# Side-chain swaps in a nanobody against a Bacillales IDEAL domain-containing protein

The target is an IDEAL domain-containing protein from Bacillales.

Target sequence: MESYFVVTNKNGIKVQCLYYGNKQDNIVSGVETLKYGDILTVADYGKYVFGIGWYILIIVNEEINCFVPIKILEEAINSNNIQLMIELLTEHISLSYQLDKALEYKNKELFLCISNKHRHLQSLIEKISLISSAL

Starting nanobody, numbered sequentially along the chain: QVQLQESGGGLVQAGGSLRLSCAASGSISTNYDFGWYRQAPGKEREQVAGIDNDGSTDYADSVKGRFTISRDNDTVYLQMNSLKPEDTAVYYCAAHVLYSYRIFRAKTYWGQGTQVTVSS

Here is the predicted structure of the unmutated complex.
Amino acid sequence: MESYFVVTNKNGIKVQCLYYGNKQDNIVSGVETLKYGDILTVADYGKYVFGIGWYILIIVNEEINCFVPIKILEEAINSNNIQLMIELLTEHISLSYQLDKALEYKNKELFLCISNKHRHLQSLIEKISLISSAL
Amino acid sequence: QVQLQESGGGLVQAGGSLRLSCAASGSISTNYDFGWYRQAPGKEREQVAGIDNDGSTDYADSVKGRFTISRDNDTVYLQMNSLKPEDTAVYYCAAHVLYSYRIFRAKTYWGQGTQVTVSS
Repeated sequence: MESYFVVTNKNGIKVQCLYYGNKQDNIVSGVETLKYGDILTVADYGKYVFGIGWYILIIVNEEINCFVPIKILEEAINSNNIQLMIELLTEHISLSYQLDKALEYKNKELFLCISNKHRHLQSLIEKISLISSAL
Repeated sequence: QVQLQESGGGLVQAGGSLRLSCAASGSISTNYDFGWYRQAPGKEREQVAGIDNDGSTDYADSVKGRFTISRDNDTVYLQMNSLKPEDTAVYYCAAHVLYSYRIFRAKTYWGQGTQVTVSS
């Protein structure tokens, strides 16, 4: 079973990408920048690099394969620089409901707060949809 | 859960040989690698050999040509030849496991260790 993540840091994130090699003295790697709104598929395939540790295969926007150190991905998840797609979609639905309730109760302060969050998330979801349709 | 038990350590004279064994049991995911590590007094634990699921092997420079890691079903071996006093350490078997269901997690399982002492 694969997991889908979205890059939610507006400045993107930098990751080490392993291009080839299987041990410390023969790896070739570089730094790649994953952009805001990029869709990351985390594949069920890892490579343990002797002397370094685990890399996991990610697929960026269903186009680019990149082995990334799991430590980098764990840090990105823990810092909310990438988030599960299902969690973002669930939050969007929740905010839509809360927005309707703020209108119903005529709570202007709450409406403005929720509206700001909803607008930012809606913008991201539209960006994600555009990337998916281009593939 | 992986359980590892080492055997085969002991006292040997420089230039001699030992064969370490590691019995592995329990549930292992499809993403795994076995390794042998060692820790000498006052030093950090270091990996000396590794063998992946496909049978590909790798070694630390300090033991290349002298040590051979191998695997037979549930048993991982370390053949140690041309032993030197600086090889004296506690040797640990390890399983590096990657779980990738929904949220990935790496886990290293360790054996209890076996003492290897190389006298001059």

All structures here are computed models of the target–binder complex, and the binding outcomes are predictions drawn from them, not measurements.

## CDR1 and the base of CDR3

The first mutant, Thr30Glu, alters a CDR1 residue that only grazes the target's Asp44. Taken alone, it is predicted to bind less tightly than the starting design, which remains the current lead. Glu30 finds no steady partner, the binder's Asn31 loses its hold on the target's Asp44 and Tyr45, and its Phe104 leaves the target's Glu74. Repulsion between the new carboxylate and Asp44 is a plausible cause.

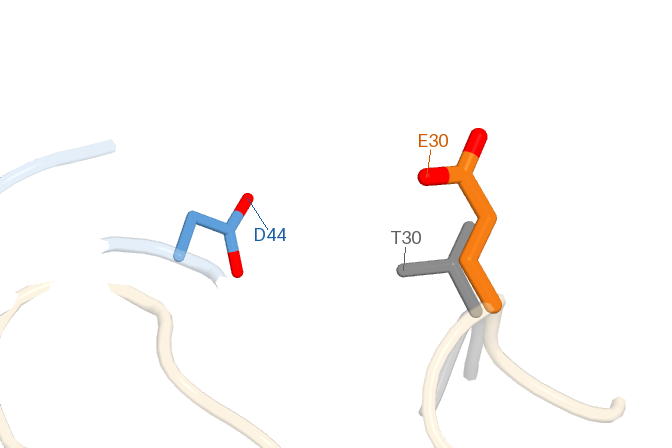
Thr30Glu beside the target's Asp44, with the old side chain in gray, the new one in orange and target residues in blue. Throughout, dashed lines are the polar contacts of just the one model drawn; the text follows the consensus of the predictions, so the two can differ.

Ala106Val enlarges a CDR3 residue that rests against the target's Trp54. Built from the current lead, this mutant is predicted to be much the weaker binder. No reliable pose emerges, so its contacts cannot be read, although the site may lack room for a branched side chain.

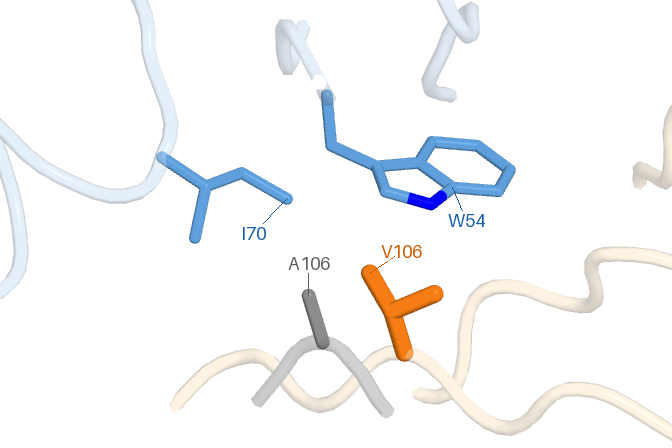
Ala106Val with the target's Trp54 and Ile70.

Asp33Ala removes a CDR1 carboxylate that lies against the target's Tyr48. From what the model says, the swap likely enhances binding, and the mutant becomes the current lead. Ala33 touches both Tyr48 and the target's Phe50, aromatic rings that probably suit a methyl group better than a charge.

The pose also shifts. The binder's Asp52 and Asp54 form salt bridges with the target's Lys47, and Asp54 hydrogen-bonds to the target's Tyr45. In exchange, the binder's Tyr37, Leu98 and Arg102 give up contacts with the target's Tyr48, Ile56 and Ser3, respectively.

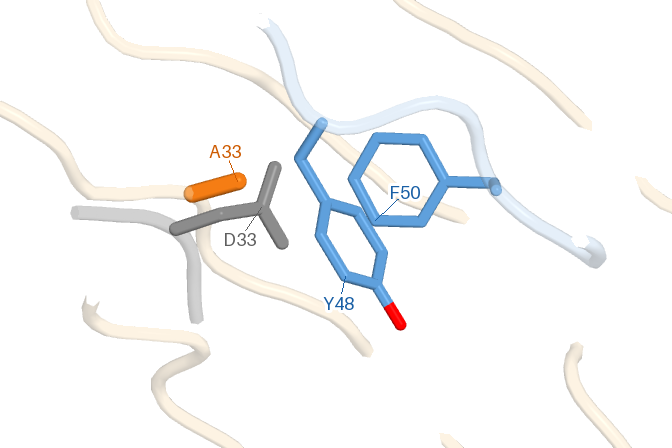
Asp33Ala with the target's Tyr48 and Phe50.

Thr30Ala returns to the CDR1 threonine that brushes the target's Asp44. Predicted binding is on par with that of the current lead, and the swap is not kept. Ala30 makes no lasting contact. Threonine thus seems dispensable, suggesting that glutamate's earlier penalty came from what it added.

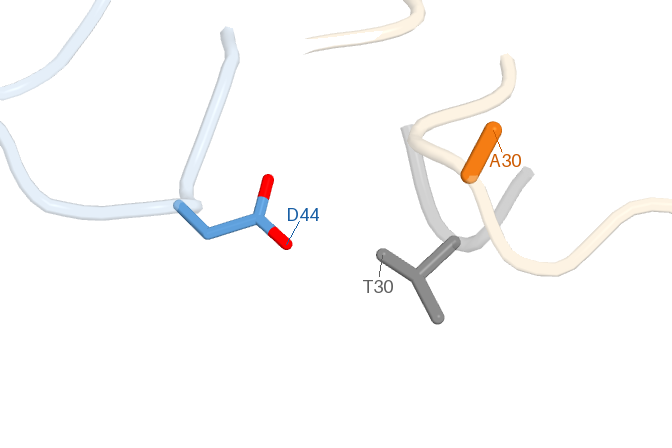
Thr30Ala with the target's Asp44.

Asn31Phe replaces a CDR1 amide that hydrogen-bonds to the target's Asp44 and Gly46 backbone while lying against Tyr45 and Trp54. Once this swap is in place, the binder is expected to hold the target more loosely. Phe31 touches all four residues but cannot form those hydrogen bonds, which packing apparently does not replace. The binder's Ser100 also loses its bond to Asp44, and its Phe104 slips from the target's Leu73 and Glu74.

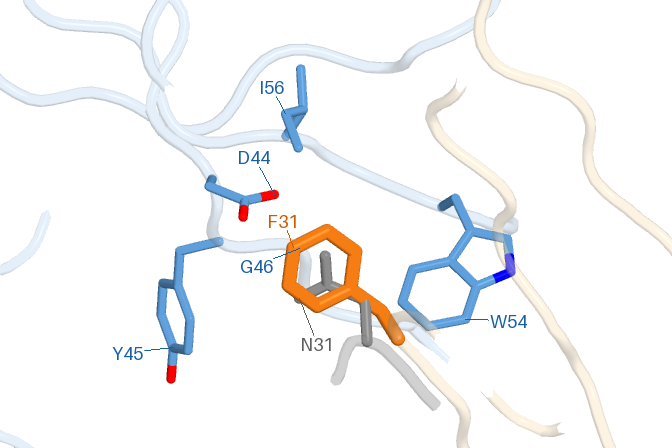
Asn31Phe with the target's Asp44, Tyr45, Gly46, Trp54 and Ile56.

## The CDR3 and CDR1 faces

Phe104Trp enlarges the CDR3 ring that sits among the target's Val42, Ile56, Ile70, Leu73 and Glu74. In silico, it should raise affinity, and this mutant takes over as the current lead. Trp104 keeps all five contacts, reaches the target's Ile77 and hydrogen-bonds to Glu74. The indole probably fills this largely hydrophobic pocket more completely while offering its NH to the acidic residue.

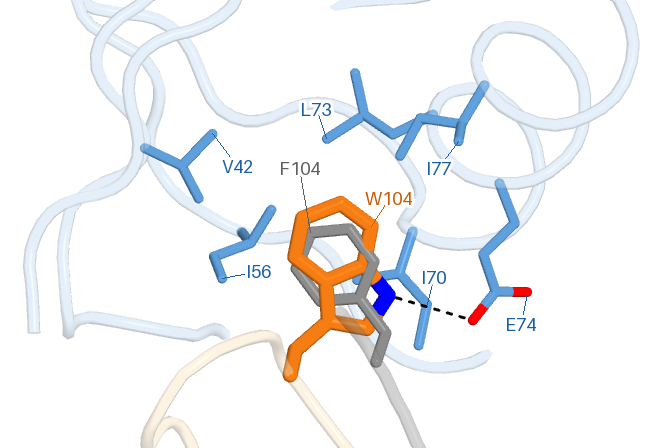
Phe104Trp with the target's Val42, Ile56, Ile70, Leu73, Glu74 and Ile77.

The next mutant pairs Ala33Val in CDR1 with Val97Gly in CDR3. Ala33 contacts the target's Tyr48 and Phe50, whereas Val97 only skims Trp54. Together, the swaps are predicted to leave binding far weaker than in the current lead. Val33 adds a contact with Trp54 and Gly97 stays marginal, but the binder's His96 loses its hydrogen bond to Tyr48. Crowding by valine or a loop loosened by glycine could be responsible, and the two cannot be separated.

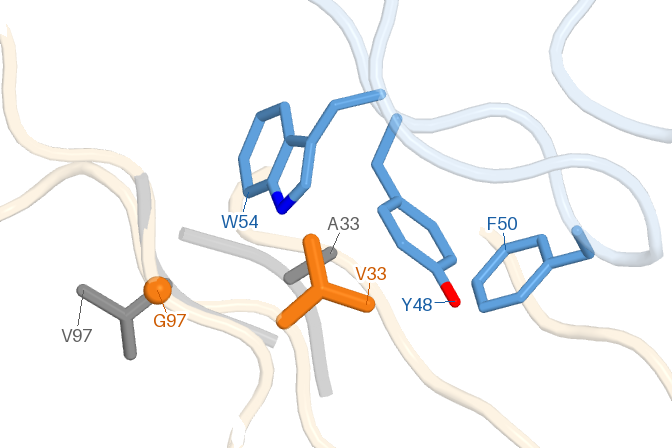
Ala33Val and Val97Gly with the target's Tyr48, Phe50 and Trp54.

Asn31Pro revisits the CDR1 amide bonded to the target's Asp44 and Gly46. Built from the current lead, this mutant is computed to be the weaker binder. Pro31 retains only a faint touch on the target's Trp54, and the binder's Ala33 parts from the target's Phe50. As with phenylalanine, the missing hydrogen bonds are a likely reason, and proline may also distort the loop.

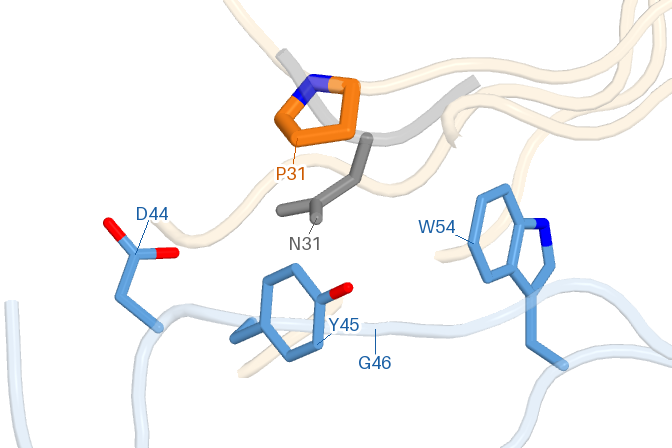
Asn31Pro with the target's Asp44, Tyr45, Gly46 and Trp54.

Leu98Arg puts a charge at a CDR3 position that leans on the target's Trp54 and Ile70. According to the model, it likely diminishes binding sharply. Arg98 keeps those contacts, adds the target's Tyr45 and Ile56, and forms a salt bridge with Asp44, while the binder's Ile103 meets the target's Val42. However, the binder's Asn31 loses Asp44 and Tyr45, and its Ala33 loses Phe50. Arginine seems to compete for Asn31's partners while carrying charge into a nonpolar site.

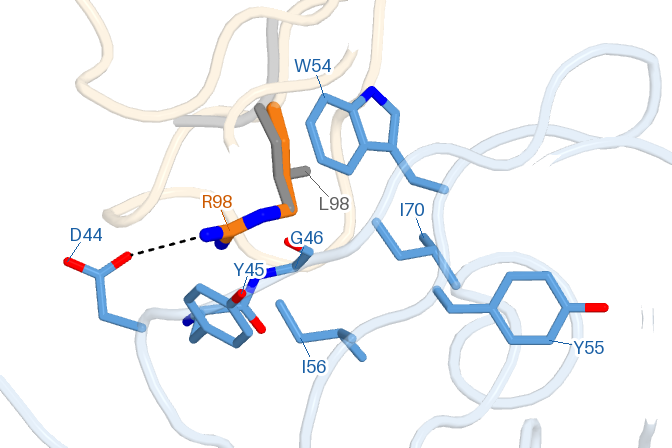
Leu98Arg with the target's Asp44, Tyr45, Gly46, Trp54, Tyr55, Ile56 and Ile70.

## Around the target's Phe50 and Trp54

Gly50Pro alters a CDR2 residue in glancing contact with the target's Phe50. The modelled binding matches that of the current lead, which stays unchanged. Pro50 settles against the target's Tyr48 and Phe50, and the binder's Gln47 bonds to the backbone of the target's Gly51. The binder's Ala33 loses Phe50, however, so gains and losses may cancel.

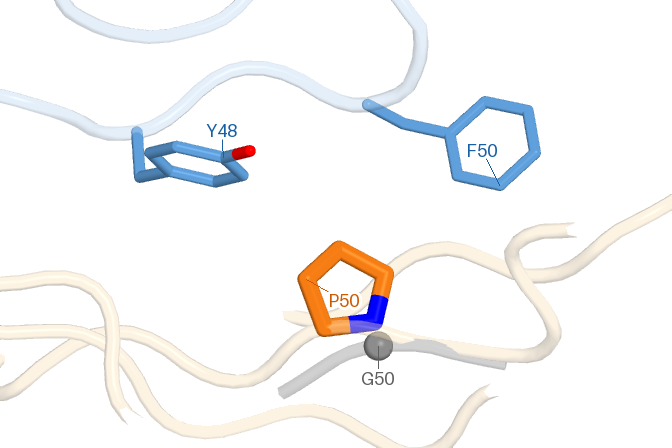
Gly50Pro with the target's Tyr48 and Phe50.

Gly35Trp in CDR1 comes with Ser100Arg in CDR3. Gly35 scarcely meets the target's Phe50, and Ser100 hydrogen-bonds to the target's Asp44. With both swaps in place, the binder is predicted to bind more loosely. Trp35 lies against Phe50, which the binder's Ala33 no longer touches, and Arg100 bonds to the target's Ser3 instead of Asp44. Either bulky side chain could be disturbing the fit.

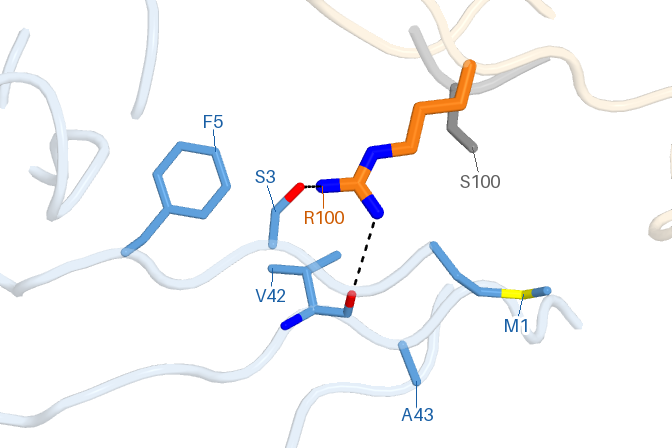
Ser100Arg, with the old binder laid onto the new pose, near the target's Met1, Ser3, Phe5, Val42 and Ala43.

Tyr32His changes a CDR1 ring at the fringe of the target's Trp54. In silico, it should leave affinity about the same, and it is not carried forward. His32 is just as peripheral, so the interface probably depends little on which ring is present.

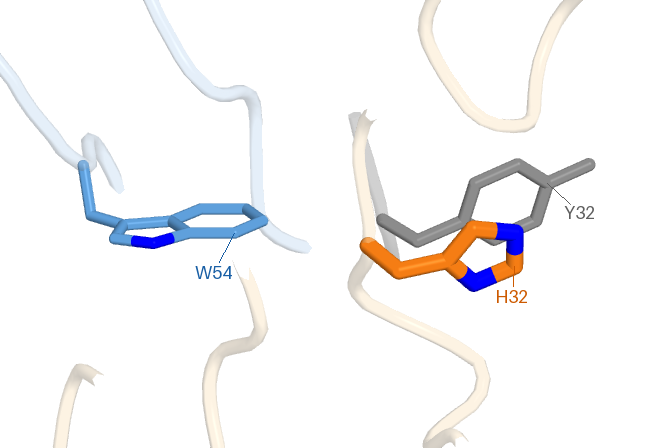
Tyr32His with the target's Trp54.

## CDR2 and the middle of CDR3

Ser56Asp in CDR2 is combined with Ser100Val in CDR3. Ser56 lightly touches the target's Lys47, while Ser100 bonds to the target's Asp44. This mutant is predicted to bind more tightly than the current lead, and replaces it. Asp56 forms a salt bridge with Lys47, Val100 nestles against the target's Asp44 and Ile56, and the binder's Ile103 reaches the target's Phe5. Charge pairing, nonpolar packing or both could explain the gain.

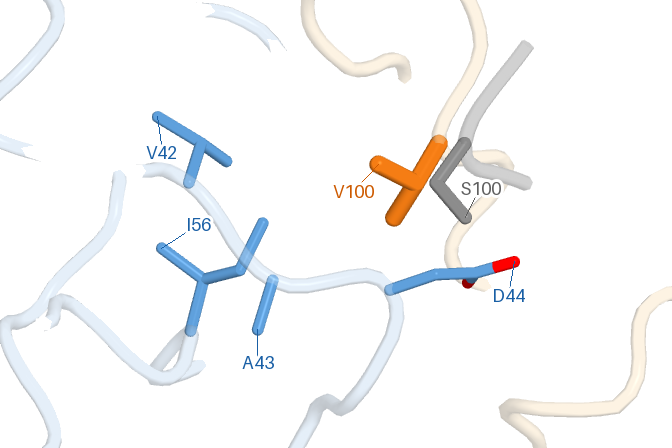
Ser100Val with the target's Val42, Ala43, Asp44 and Ile56.

Arg102Gly and Ala106Gly strip two CDR3 side chains. Arg102 again bonds through its backbone to the target's Ser3, and Ala106 now only grazes the target's Trp54 and Ile70. Built from the current lead, the double mutant is expected to be the weaker binder. Both glycines keep those contacts, and the backbone of the binder's Val97 gains a bond to Trp54. Yet the binder's Asp58, Val100 and Ile103 lose the target's Phe50, Ile56 and Phe5, respectively, perhaps because the loop becomes too flexible.

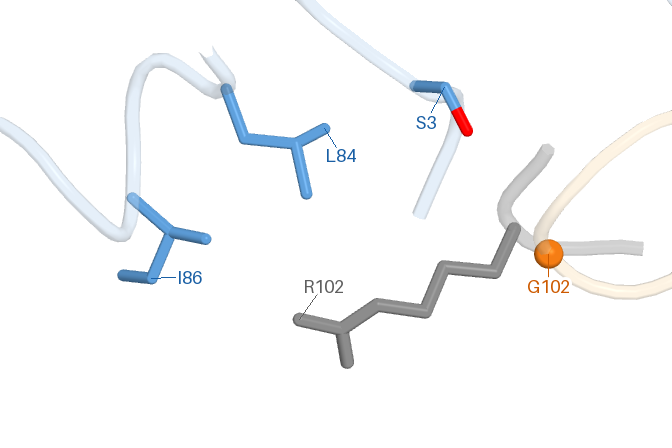
Arg102Gly with the target's Ser3, Leu84 and Ile86.

Ile51Val trims a CDR2 residue that hardly touches the target's Phe50, while Val100Ser removes the CDR3 valine lying against the target's Asp44 and Ile56. The model suggests that the pair likely diminishes binding. Val51 remains marginal, and Ser100 recovers its hydrogen bond to Asp44 but lacks the Ile56 contact. This hints that packing is worth more than the bond at position 100, although Ile51Val may contribute.

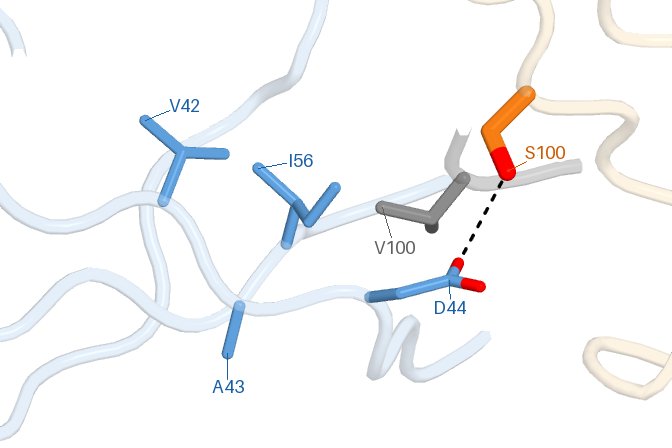
Val100Ser with the target's Val42, Ala43, Asp44 and Ile56.

Asp54Tyr and Asp56Asn remove two CDR2 carboxylates, each paired with the target's Lys47. Computed binding is level with that of the current lead, and neither swap is kept. Tyr54 rests on the target's Tyr45, while Asn56 only brushes the target's Gln24 and Lys47. Either the new ring contact compensates for the lost salt bridges, or they add little.

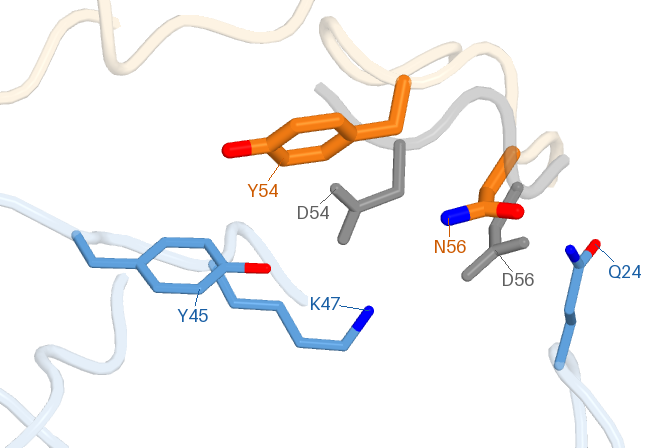
Asp54Tyr and Asp56Asn with the target's Gln24, Tyr45 and Lys47.

## What the target asks of a binder

The best design overall carries Asp33Ala, Ser56Asp, Ser100Val and Phe104Trp. It is predicted to bind far more strongly than the starting nanobody, although confidence in its modelled interface is only moderate.

Final sequence: QVQLQESGGGLVQAGGSLRLSCAASGSISTNYAFGWYRQAPGKEREQVAGIDNDGDTDYADSVKGRFTISRDNDTVYLQMNSLKPEDTAVYYCAAHVLYVYRIWRAKTYWGQGTQVTVSS

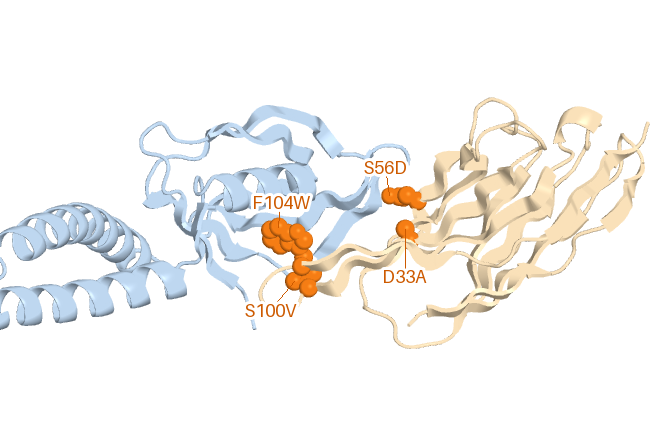
The final complex, with the target in pale blue, the binder in pale orange and the side chains that differ from the start as orange spheres.

The predictions favor a largely nonpolar CDR3. Tryptophan at binder position 104 fills the pocket lined by the target's Phe5, Val42, Ile56, Ile70, Leu73 and Ile77 and bonds to Glu74. Leucine at 98 covers the target's Trp54, Ile56 and Ile70, and valine appears preferable at 100, though it is never tested alone.

The target's Tyr48 and Phe50 favor alanine over aspartate at binder position 33, with the binder's His96 bonding to Tyr48. The target's Asp44 and Gly46 favor a compact hydrogen-bonding residue, asparagine, at 31. The binder's aspartates at 52, 54 and 56 complement the target's Lys47, but the last two can be replaced together without predicted loss.

The predictions argue against glutamate at binder position 30, phenylalanine or proline at 31, and especially arginine at 98 or valine at 106. On evidence from paired swaps only, they also discourage new glycines in CDR3 and added bulk at 33 or 35, as well as arginine at 100. Extra contacts appear to be of little use when they displace those already holding the interface together.